Engineer: The surface this nanobody covers on a bacterial RNA helicase is mostly helical, with acidic side chains set among leucines.

The target sequence is: MRRTLKISLDFLAGPLRKDEFIDGETRTGIPVIDNDAALQALNDQICELYSSYYEFDSHDQACWSNEEQERADKPLMLELLGRLNARIAELSDGSFAVDDQETPRVEAL

The starting nanobody, numbered sequentially along its chain, is: EVQLLESGGGEVQPGGSLRLSCAASGFSVSSFYMSWYRQAPGKQREWVSHIDVAGKAPYAESVKGRFTISRDNAKNTLYLQMSSLRAEDTAVYYCARFSSFTSGPLRVWGQGTLVTVKP

Structure prediction before any mutation:
């Protein structure tokens, strides 16, 4: 069965993710992806940008997302995700599939 | 302690040029992702340009080819060189720093500097 590279974000997680069948790992398990410095730098940058939308109260209770800021950042996030996907396409040899769940979510903002 | 202070705004004719500065204190501009945003009266604040730690810089479509983001690490200052200015570029311009995990807020803003492009 061909491996799938998942693209999705959560607080301090992603966008590059492995298939949910293999848990506990922070890496995708796809060496050409995990070892590319430019791709990892884009991954970190997107993760930091997305995580910057979370706000926490002073009592450790809950966090909430700053939806207004995320909407204002839509063009920036789409630009970065576009660069991420372009680099993935450069590195792909057909040995894995890409399931980009994040670009459609950001486009719908 | 972390502060961003924009300057360089002013009035300019269409087609003119301005350079905005964002002086940073409390951190090194070379170590963080930095951006410029702008907000026209009655409109949402919008992203203008971004620079990563390696110096790669995407731009909003509306400013591509006219604006250049840069930084001077020795002066700890972020710049936005604006050229071919148009009336629709009239806005308050803000710089922003992004941070992954500090004791302070994950996004820090400056106070803004006004750019007015006269018709």
């Amino acid at each position: 069965m061909r491996r799938t590279l998942k693209i999705s974000l959560d607080f301090l997680a992603g966008p590059l993710r492995k298939d949910e069948f293999i848990d506990g790992e922070t890496r995708t398990g796809i060496p050409v992806i995990d070892n590319d410095a430019a791709l990892q730098a884009l991954n970190d940058q997107i993760c930091e940008l997305y995580s910057s939308y979370y706000e926490f109260d002073s009592h450790d209770q809950a966090c909430w997302s700053n939806e207004e800021q995320e909407r204002a950042d839509k063009p920036l996030m789409l630009e970065l995700l576009g660069r991420l996907n372009a680099r993935i396409a450069e590195l792909s040899d057909g040995s894995f599939a890409v399931d980009d769940q994040e670009t459609p979510r950001v486009e719908a903002l | 302690e972390v502060q961003l202070l924009e300057s360089g705004g002013g009035e300019v004719q269409p087609g003119g040029s301005l350079r905005l500065s964002c002086a940073a204190s409390g951190f090194s501009v070379s170590s963080f992702y930095m951006s410029w945003y702008r907000q026209a009266p009655g409109k949402q604040r919008e992203w203008v340009s971004h620079i990563d730690v390696a110096g790669k810089a995407p731009y909003a479509e509306s400013v591509k080819g006219r604006f250049t983001i840069s930084r001077d690490n020795a002066k700890n200052t972020l710049y936005l060189q604006m050229s071919s200015l148009r009336a629709e570029d009239t806005a308050v311009y803000y710089c922003a720093r992004f941070s992954s995990f500090t004791s302070g807020p994950l996004r820090v803003w400056g106070q803004g500097t006004l750019v007015t492009v006269k018709p």

How do they meet?

Analyst: Every structure here is computed, and every verdict on binding rests on a prediction of the interface, not a measurement. In the binder's CDR1, Y33 lies against target Q45 and E48. In CDR2, H50 hydrogen-bonds to target Q45, and P58 rests on target E79 and R83. CDR3 covers target E48, L49, S52, Q69 and D73. The framework contributes too: Y37 hydrogen-bonds to target D73, W47 covers target P75 and L76, and W109 meets target Q69.

Engineer: Let's compare each variant with its parent, the best design up to that point. If the binder mutation P58E were made, would binding suffer?

Analyst: Yes, predicted binding suffers. The variant has no reliable placement on the target, so its contacts are unknown. A glutamate might pair with target R83, but it also brings negative charge toward E79 and gives up proline's nonpolar surface.

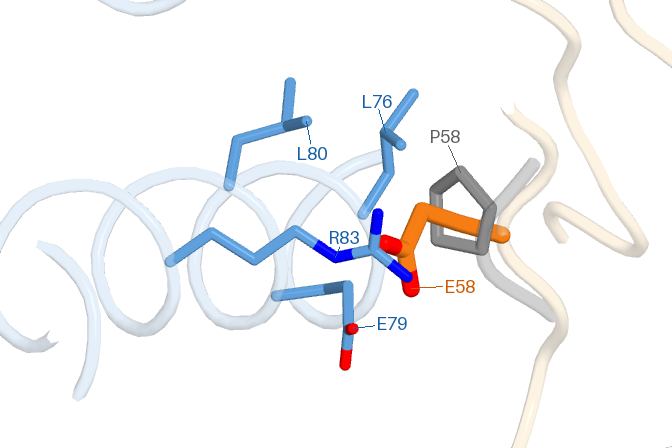
P58E overlaid on the parent's pose near target E79 and R83, with the old side chain gray, the new one orange and target residues blue. Throughout, dashed lines are the polar contacts of just the one model drawn; the text follows the consensus of the predictions, so the two can differ.

Engineer: Is binding gained or reduced with V53K?

Analyst: Gained, in the prediction. The CDR2 valine has no consistent partner, whereas the longer, positively charged lysine forms a salt bridge with target E48. That plausibly suits this acidic stretch of helix. V53K is carried forward.

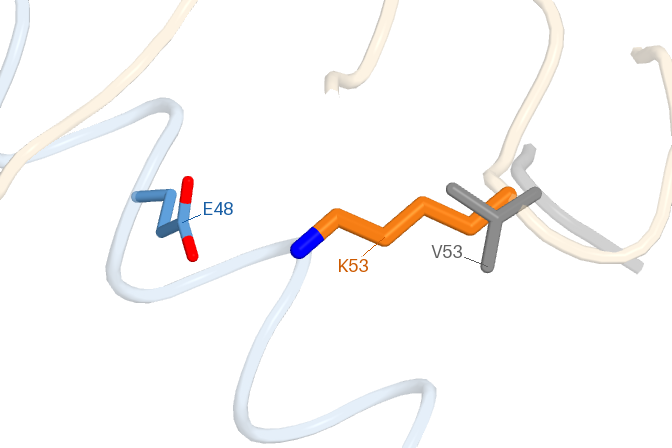
V53K beside target E48.

Engineer: True or false: compared with the parent, R107F changes binding very little.

Analyst: False; predicted binding deteriorates sharply. In CDR3, R107 forms a salt bridge with target D73, hydrogen-bonds to S52 and lies against S52, Y53 and Q69. Phenylalanine offers bulk but neither polar interaction, which may be why no dependable complex emerges.

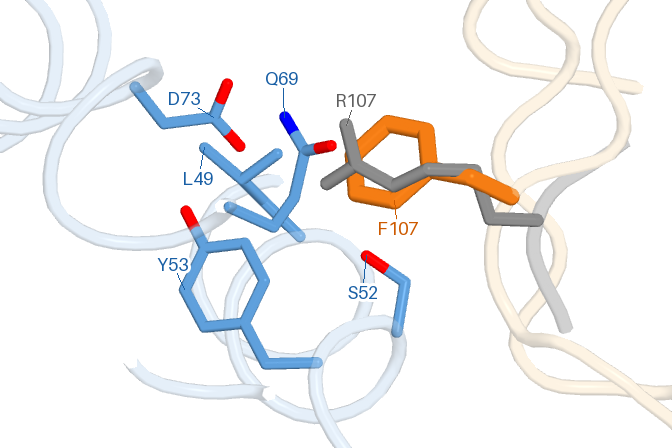
R107F overlaid on the parent's pose among target S52, Y53, Q69 and D73.

Engineer: Does Y33H+S99A+R107Y give better affinity than the parent has?

Analyst: No, far poorer predicted affinity, and the binding geometry is uncertain. The variant alters Y33's packing against target Q45 and E48, the faint touch of CDR3's S99 on target E48, and R107's bridge to target D73. Losing the arginine is a reasonable suspect, but the mutations aren't separated here.

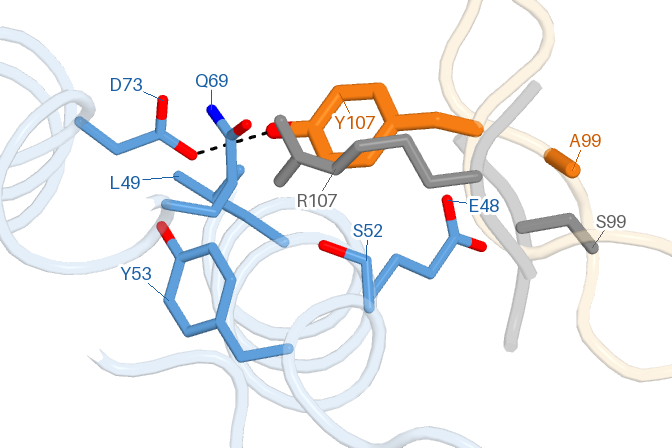
R107Y and S99A with target E48, S52, Q69 and D73.

Engineer: Does R107L help or hurt?

Analyst: It hurts predicted binding badly, leaving no trustworthy pose. Leucine can mimic the hydrocarbon stem of arginine, but it has no charged tip for target D73 and no side-chain donor for target S52.

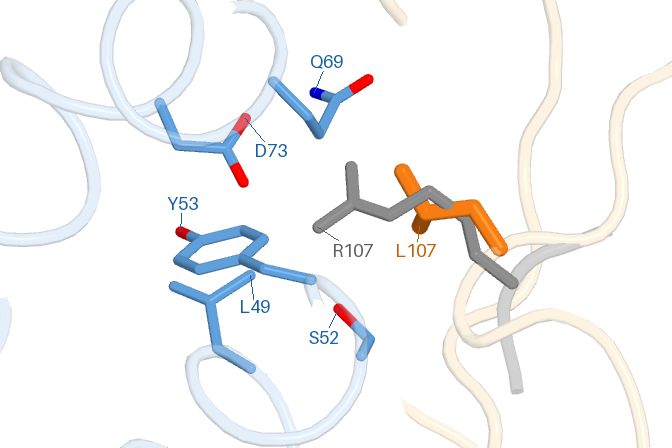
R107L overlaid on the parent's pose near target L49, S52 and D73.

Engineer: Would binding suffer with R107Q?

Analyst: Yes, it is expected to suffer greatly, and the nanobody again can't be placed reliably. Glutamine can donate hydrogen bonds, but it is shorter than arginine and neutral. Polarity alone seems insufficient between target S52 and D73.

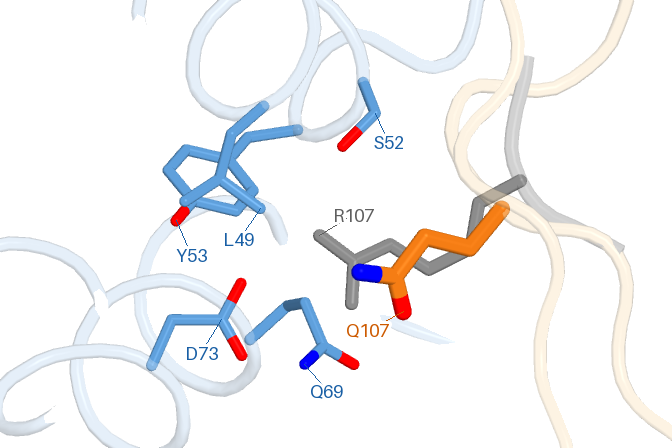
R107Q overlaid on the parent's pose near target S52, Q69 and D73.

Engineer: With P58L, is binding gained or reduced?

Analyst: Gained, by a large predicted margin. Leucine keeps proline's contacts with target E79 and R83 and also reaches L80. The likely benefit is hydrophobic packing against that leucine and the stems of its charged neighbours. The parent now carries V53K+P58L.

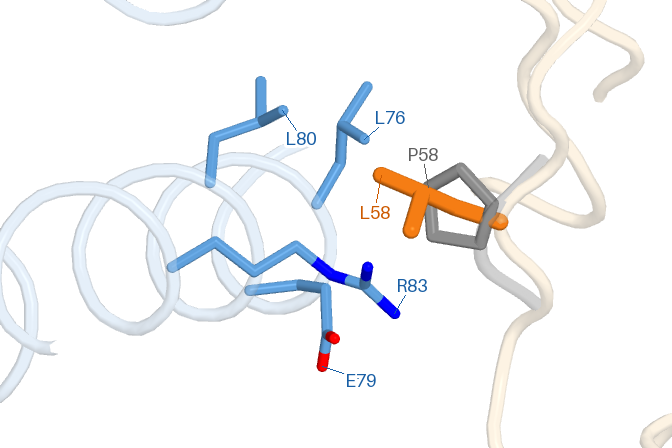
P58L with target L76, E79, L80 and R83.

Engineer: True or false: H50Q+L58R+L106Y makes little difference to binding.

Analyst: False; modelled binding deteriorates severely. In the parent, H50 hydrogen-bonds to target Q45 and touches L76, L58 reaches target L80, and CDR3's L106 nestles against target F11, S51 and S52. All those sites change together, and without a credible structure for the variant, no single mutation can be blamed.

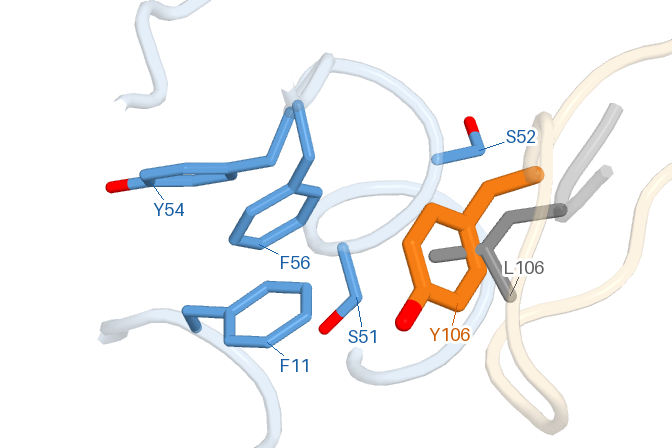
L106Y with target F11, S51 and S52.

Engineer: Does L58H+L106D+R107I improve on the parent's affinity?

Analyst: No, computed affinity is far poorer, with no settled arrangement. Both binder leucines become more polar, and the arginine that pairs with target D73 becomes hydrophobic. Each change looks mismatched to its surroundings, though their shares of the loss are unknown.

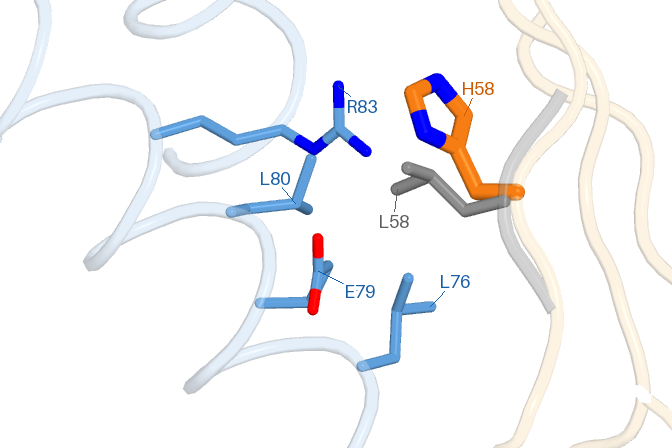
L58H overlaid on the parent's pose near target E79, L80 and R83.

Engineer: Does Y33L help or hurt?

Analyst: Neither, as predicted. Leucine still lies against target Q45 and E48, but tyrosine's hydrogen bond and packing with D44 disappear, as does a salt bridge that binder K53 makes to target D44 in this parent. Those D44 contacts appear dispensable while the other packing remains. The parent keeps Y33.

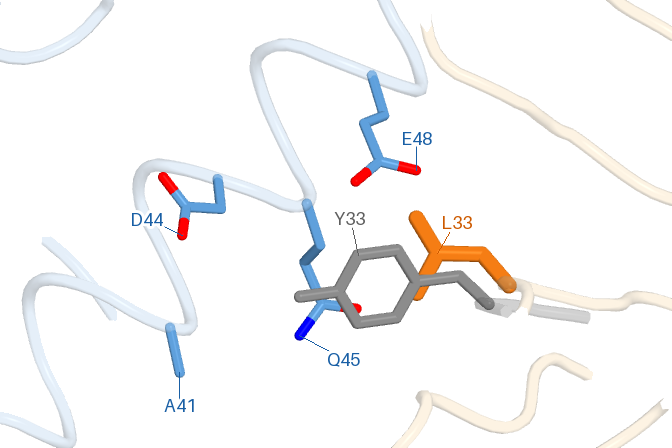
Y33L with target D44, Q45 and E48.

Engineer: If L58N were made, would binding suffer?

Analyst: Yes, predicted binding falls steeply. Asparagine stays against target E79 and hydrogen-bonds to it, but loses L80 and R83. Elsewhere, binder K56 comes to rest on target R83, and binder R107 stops packing against target S52. The new hydrogen bond apparently can't repay the lost nonpolar contact.

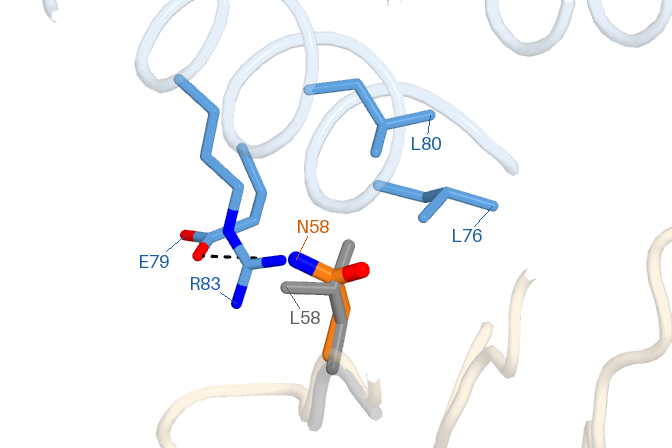
L58N with target E79, L80 and R83.

Engineer: Is binding gained or reduced with S99L?

Analyst: Greatly reduced, according to the prediction. Serine only grazes target E48, and leucine makes no lasting contact, so the contacts don't explain the loss. Perhaps a larger side chain disturbs the shape of CDR3.

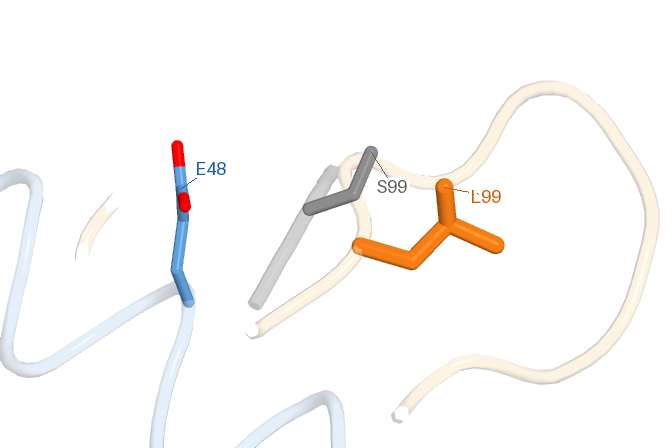
S99L near target E48.

Engineer: True or false: L58D+S99H+R107L leaves binding close to the parent's.

Analyst: False; computed binding is far worse, and no convincing pose is found. Aspartate puts negative charge near target E79, histidine enlarges the small residue near target E48, and leucine can't bridge to target D73. R107L was very damaging alone in an earlier parent, so this says little about the other mutations.

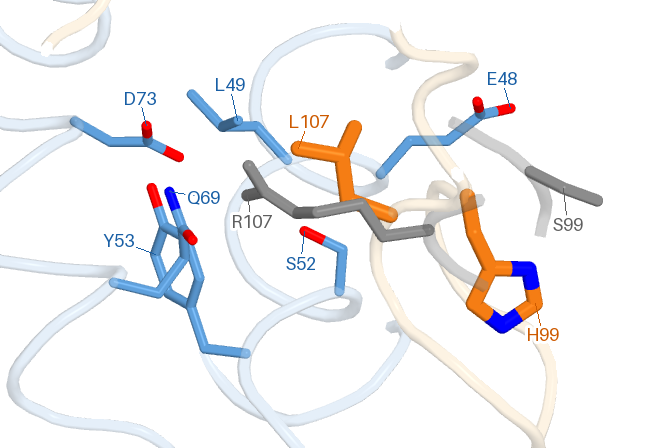
R107L and S99H overlaid on the parent's pose near target E48, S52 and D73.

Engineer: Does D52Q give the binder better affinity?

Analyst: No, much poorer predicted affinity, with the complex left uncertain. Binder D52, in CDR2, merely brushes target Q45, which hardly accounts for that. It might support the loop that presents binder H50 and L58, but that is an inference.

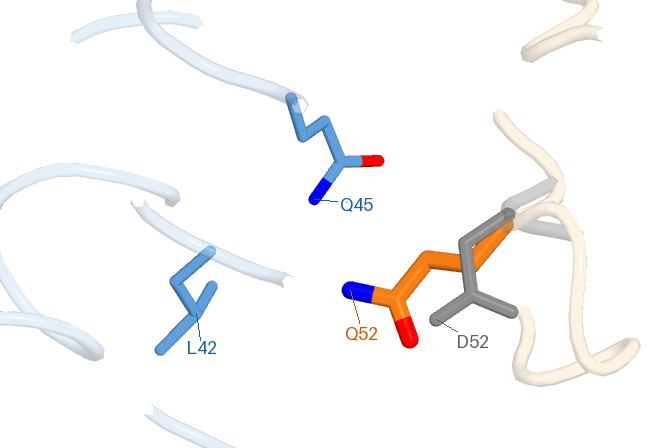
D52Q near target L42 and Q45.

Engineer: And F98R, does it help or hurt?

Analyst: It hurts modelled binding heavily. This CDR3 phenylalanine sits on target L49. Arginine retains that contact, hydrogen-bonds to the backbone of target E48 and bridges to D73, while binder R45 gains a hydrogen bond to target Q69. However, binder Y33 loses its packing with target D44, and binder L106 with target F11. Burying a charge in place of an aromatic ring may cost more than the new bonds return.

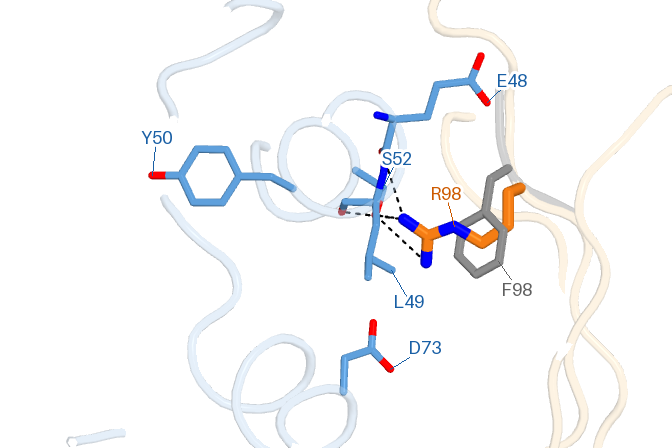
F98R with target E48, L49 and D73.

Engineer: Would R107T make binding suffer?

Analyst: Yes, the predicted loss is large, and the variant has no well-defined docking. Threonine's short, neutral side chain probably can't span target S52, Q69 and D73 as arginine does, and its hydroxyl can't form a salt bridge.

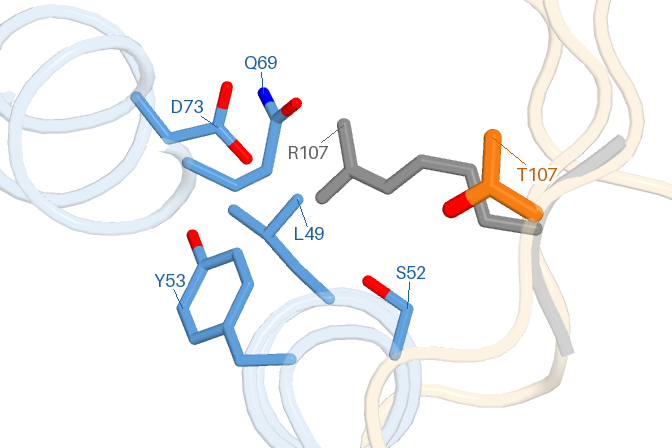
R107T overlaid on the parent's pose near target S52, Q69 and D73.

Engineer: Is binding gained or reduced with S103E?

Analyst: Neither; predicted binding is essentially unchanged. The CDR3 serine has no regular contact, and glutamate lands near the like-charged target D60. Solvent exposure may soften that repulsion. The parent keeps S103.

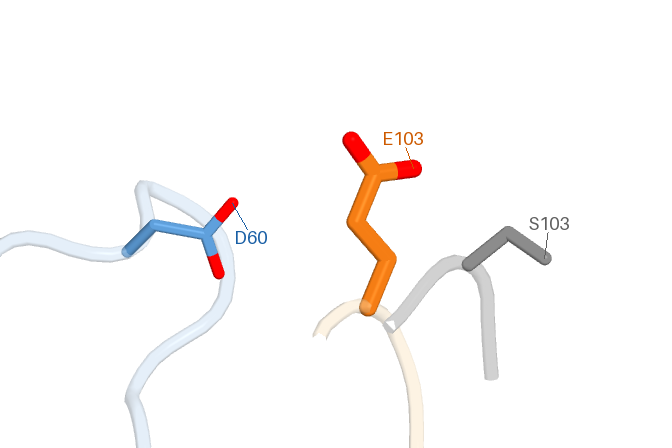
S103E near target D60.

Engineer: True or false: K56V+S100K+T102L changes binding very little.

Analyst: False; predicted binding improves. In CDR2, K56V removes a positive charge near target R83, leaving a light touch. In CDR3, K100 lies against target E48 as the serine did, and L102 reaches the target's loop residues F11 and L12, where threonine had no stable contact. Reduced repulsion and added hydrophobic packing are both plausible causes, but no variant isolates them. All three mutations join the parent.

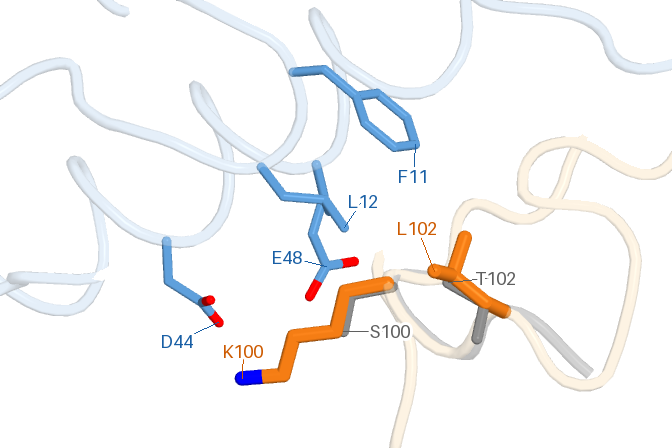
S100K and T102L with target F11, L12, D44 and E48.

Engineer: Does V56I give better affinity than this parent has?

Analyst: No, expected affinity is about equal. Isoleucine, like valine, only skims target R83, so its extra carbon seems to find nothing useful. V56 stays.

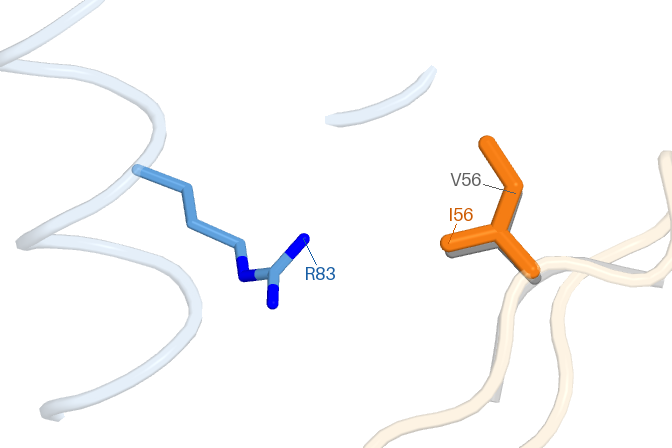
V56I beside target R83.

Engineer: Which design ranks best overall?

Analyst: The one carrying V53K+K56V+P58L+S100K+T102L. It is predicted to bind far better than the start, with a confidently modelled interface.

Its sequence is: EVQLLESGGGEVQPGGSLRLSCAASGFSVSSFYMSWYRQAPGKQREWVSHIDKAGVALYAESVKGRFTISRDNAKNTLYLQMSSLRAEDTAVYYCARFSKFLSGPLRVWGQGTLVTVKP

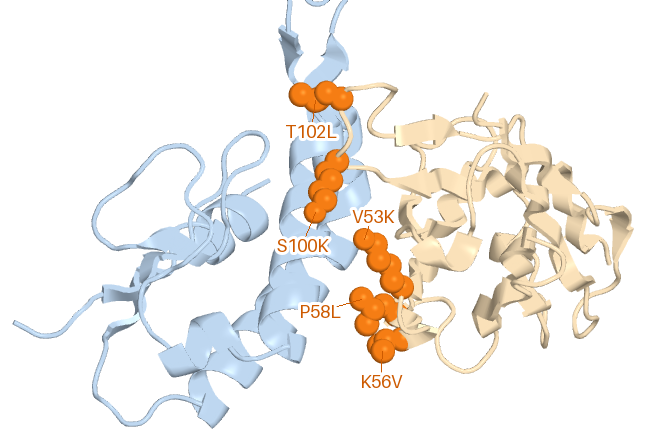
The whole final complex, with the target pale blue, the binder pale orange and side chains that differ from the start as orange spheres.

Engineer: So what does this target want from a binder?

Analyst: The predictions favor arginine at binder position 107, pairing with target D73 and hydrogen-bonding to S52. Aromatic, aliphatic and neutral polar replacements all fare far worse. They also favor nonpolar side chains on the target's leucines: binder L58 on L80, and binder F98 on L49. Binder L102 and L106 cover the area around target F11, though neither is varied alone. Binder Y37, W47, H50 and W109 supply further hydrogen bonds and aromatic packing, with their individual worth untested.

At binder position 33, either tyrosine or leucine serves against target Q45 and E48. Lysine is favored over valine at 53, although its salt bridge isn't among the final model's contacts. The best design also has lysine at 100 beside target E48 and a neutral residue at 56 beside target R83, both supported only as part of a combination.

The predictions argue against polar or acidic residues at binder position 58, arginine at 98, bulk at 99, and swapping D52 for glutamine. On this surface, they favor keeping hydrophobic packing over trading it for new polar bonds, and they warn that a residue with little target contact may still be costly to change.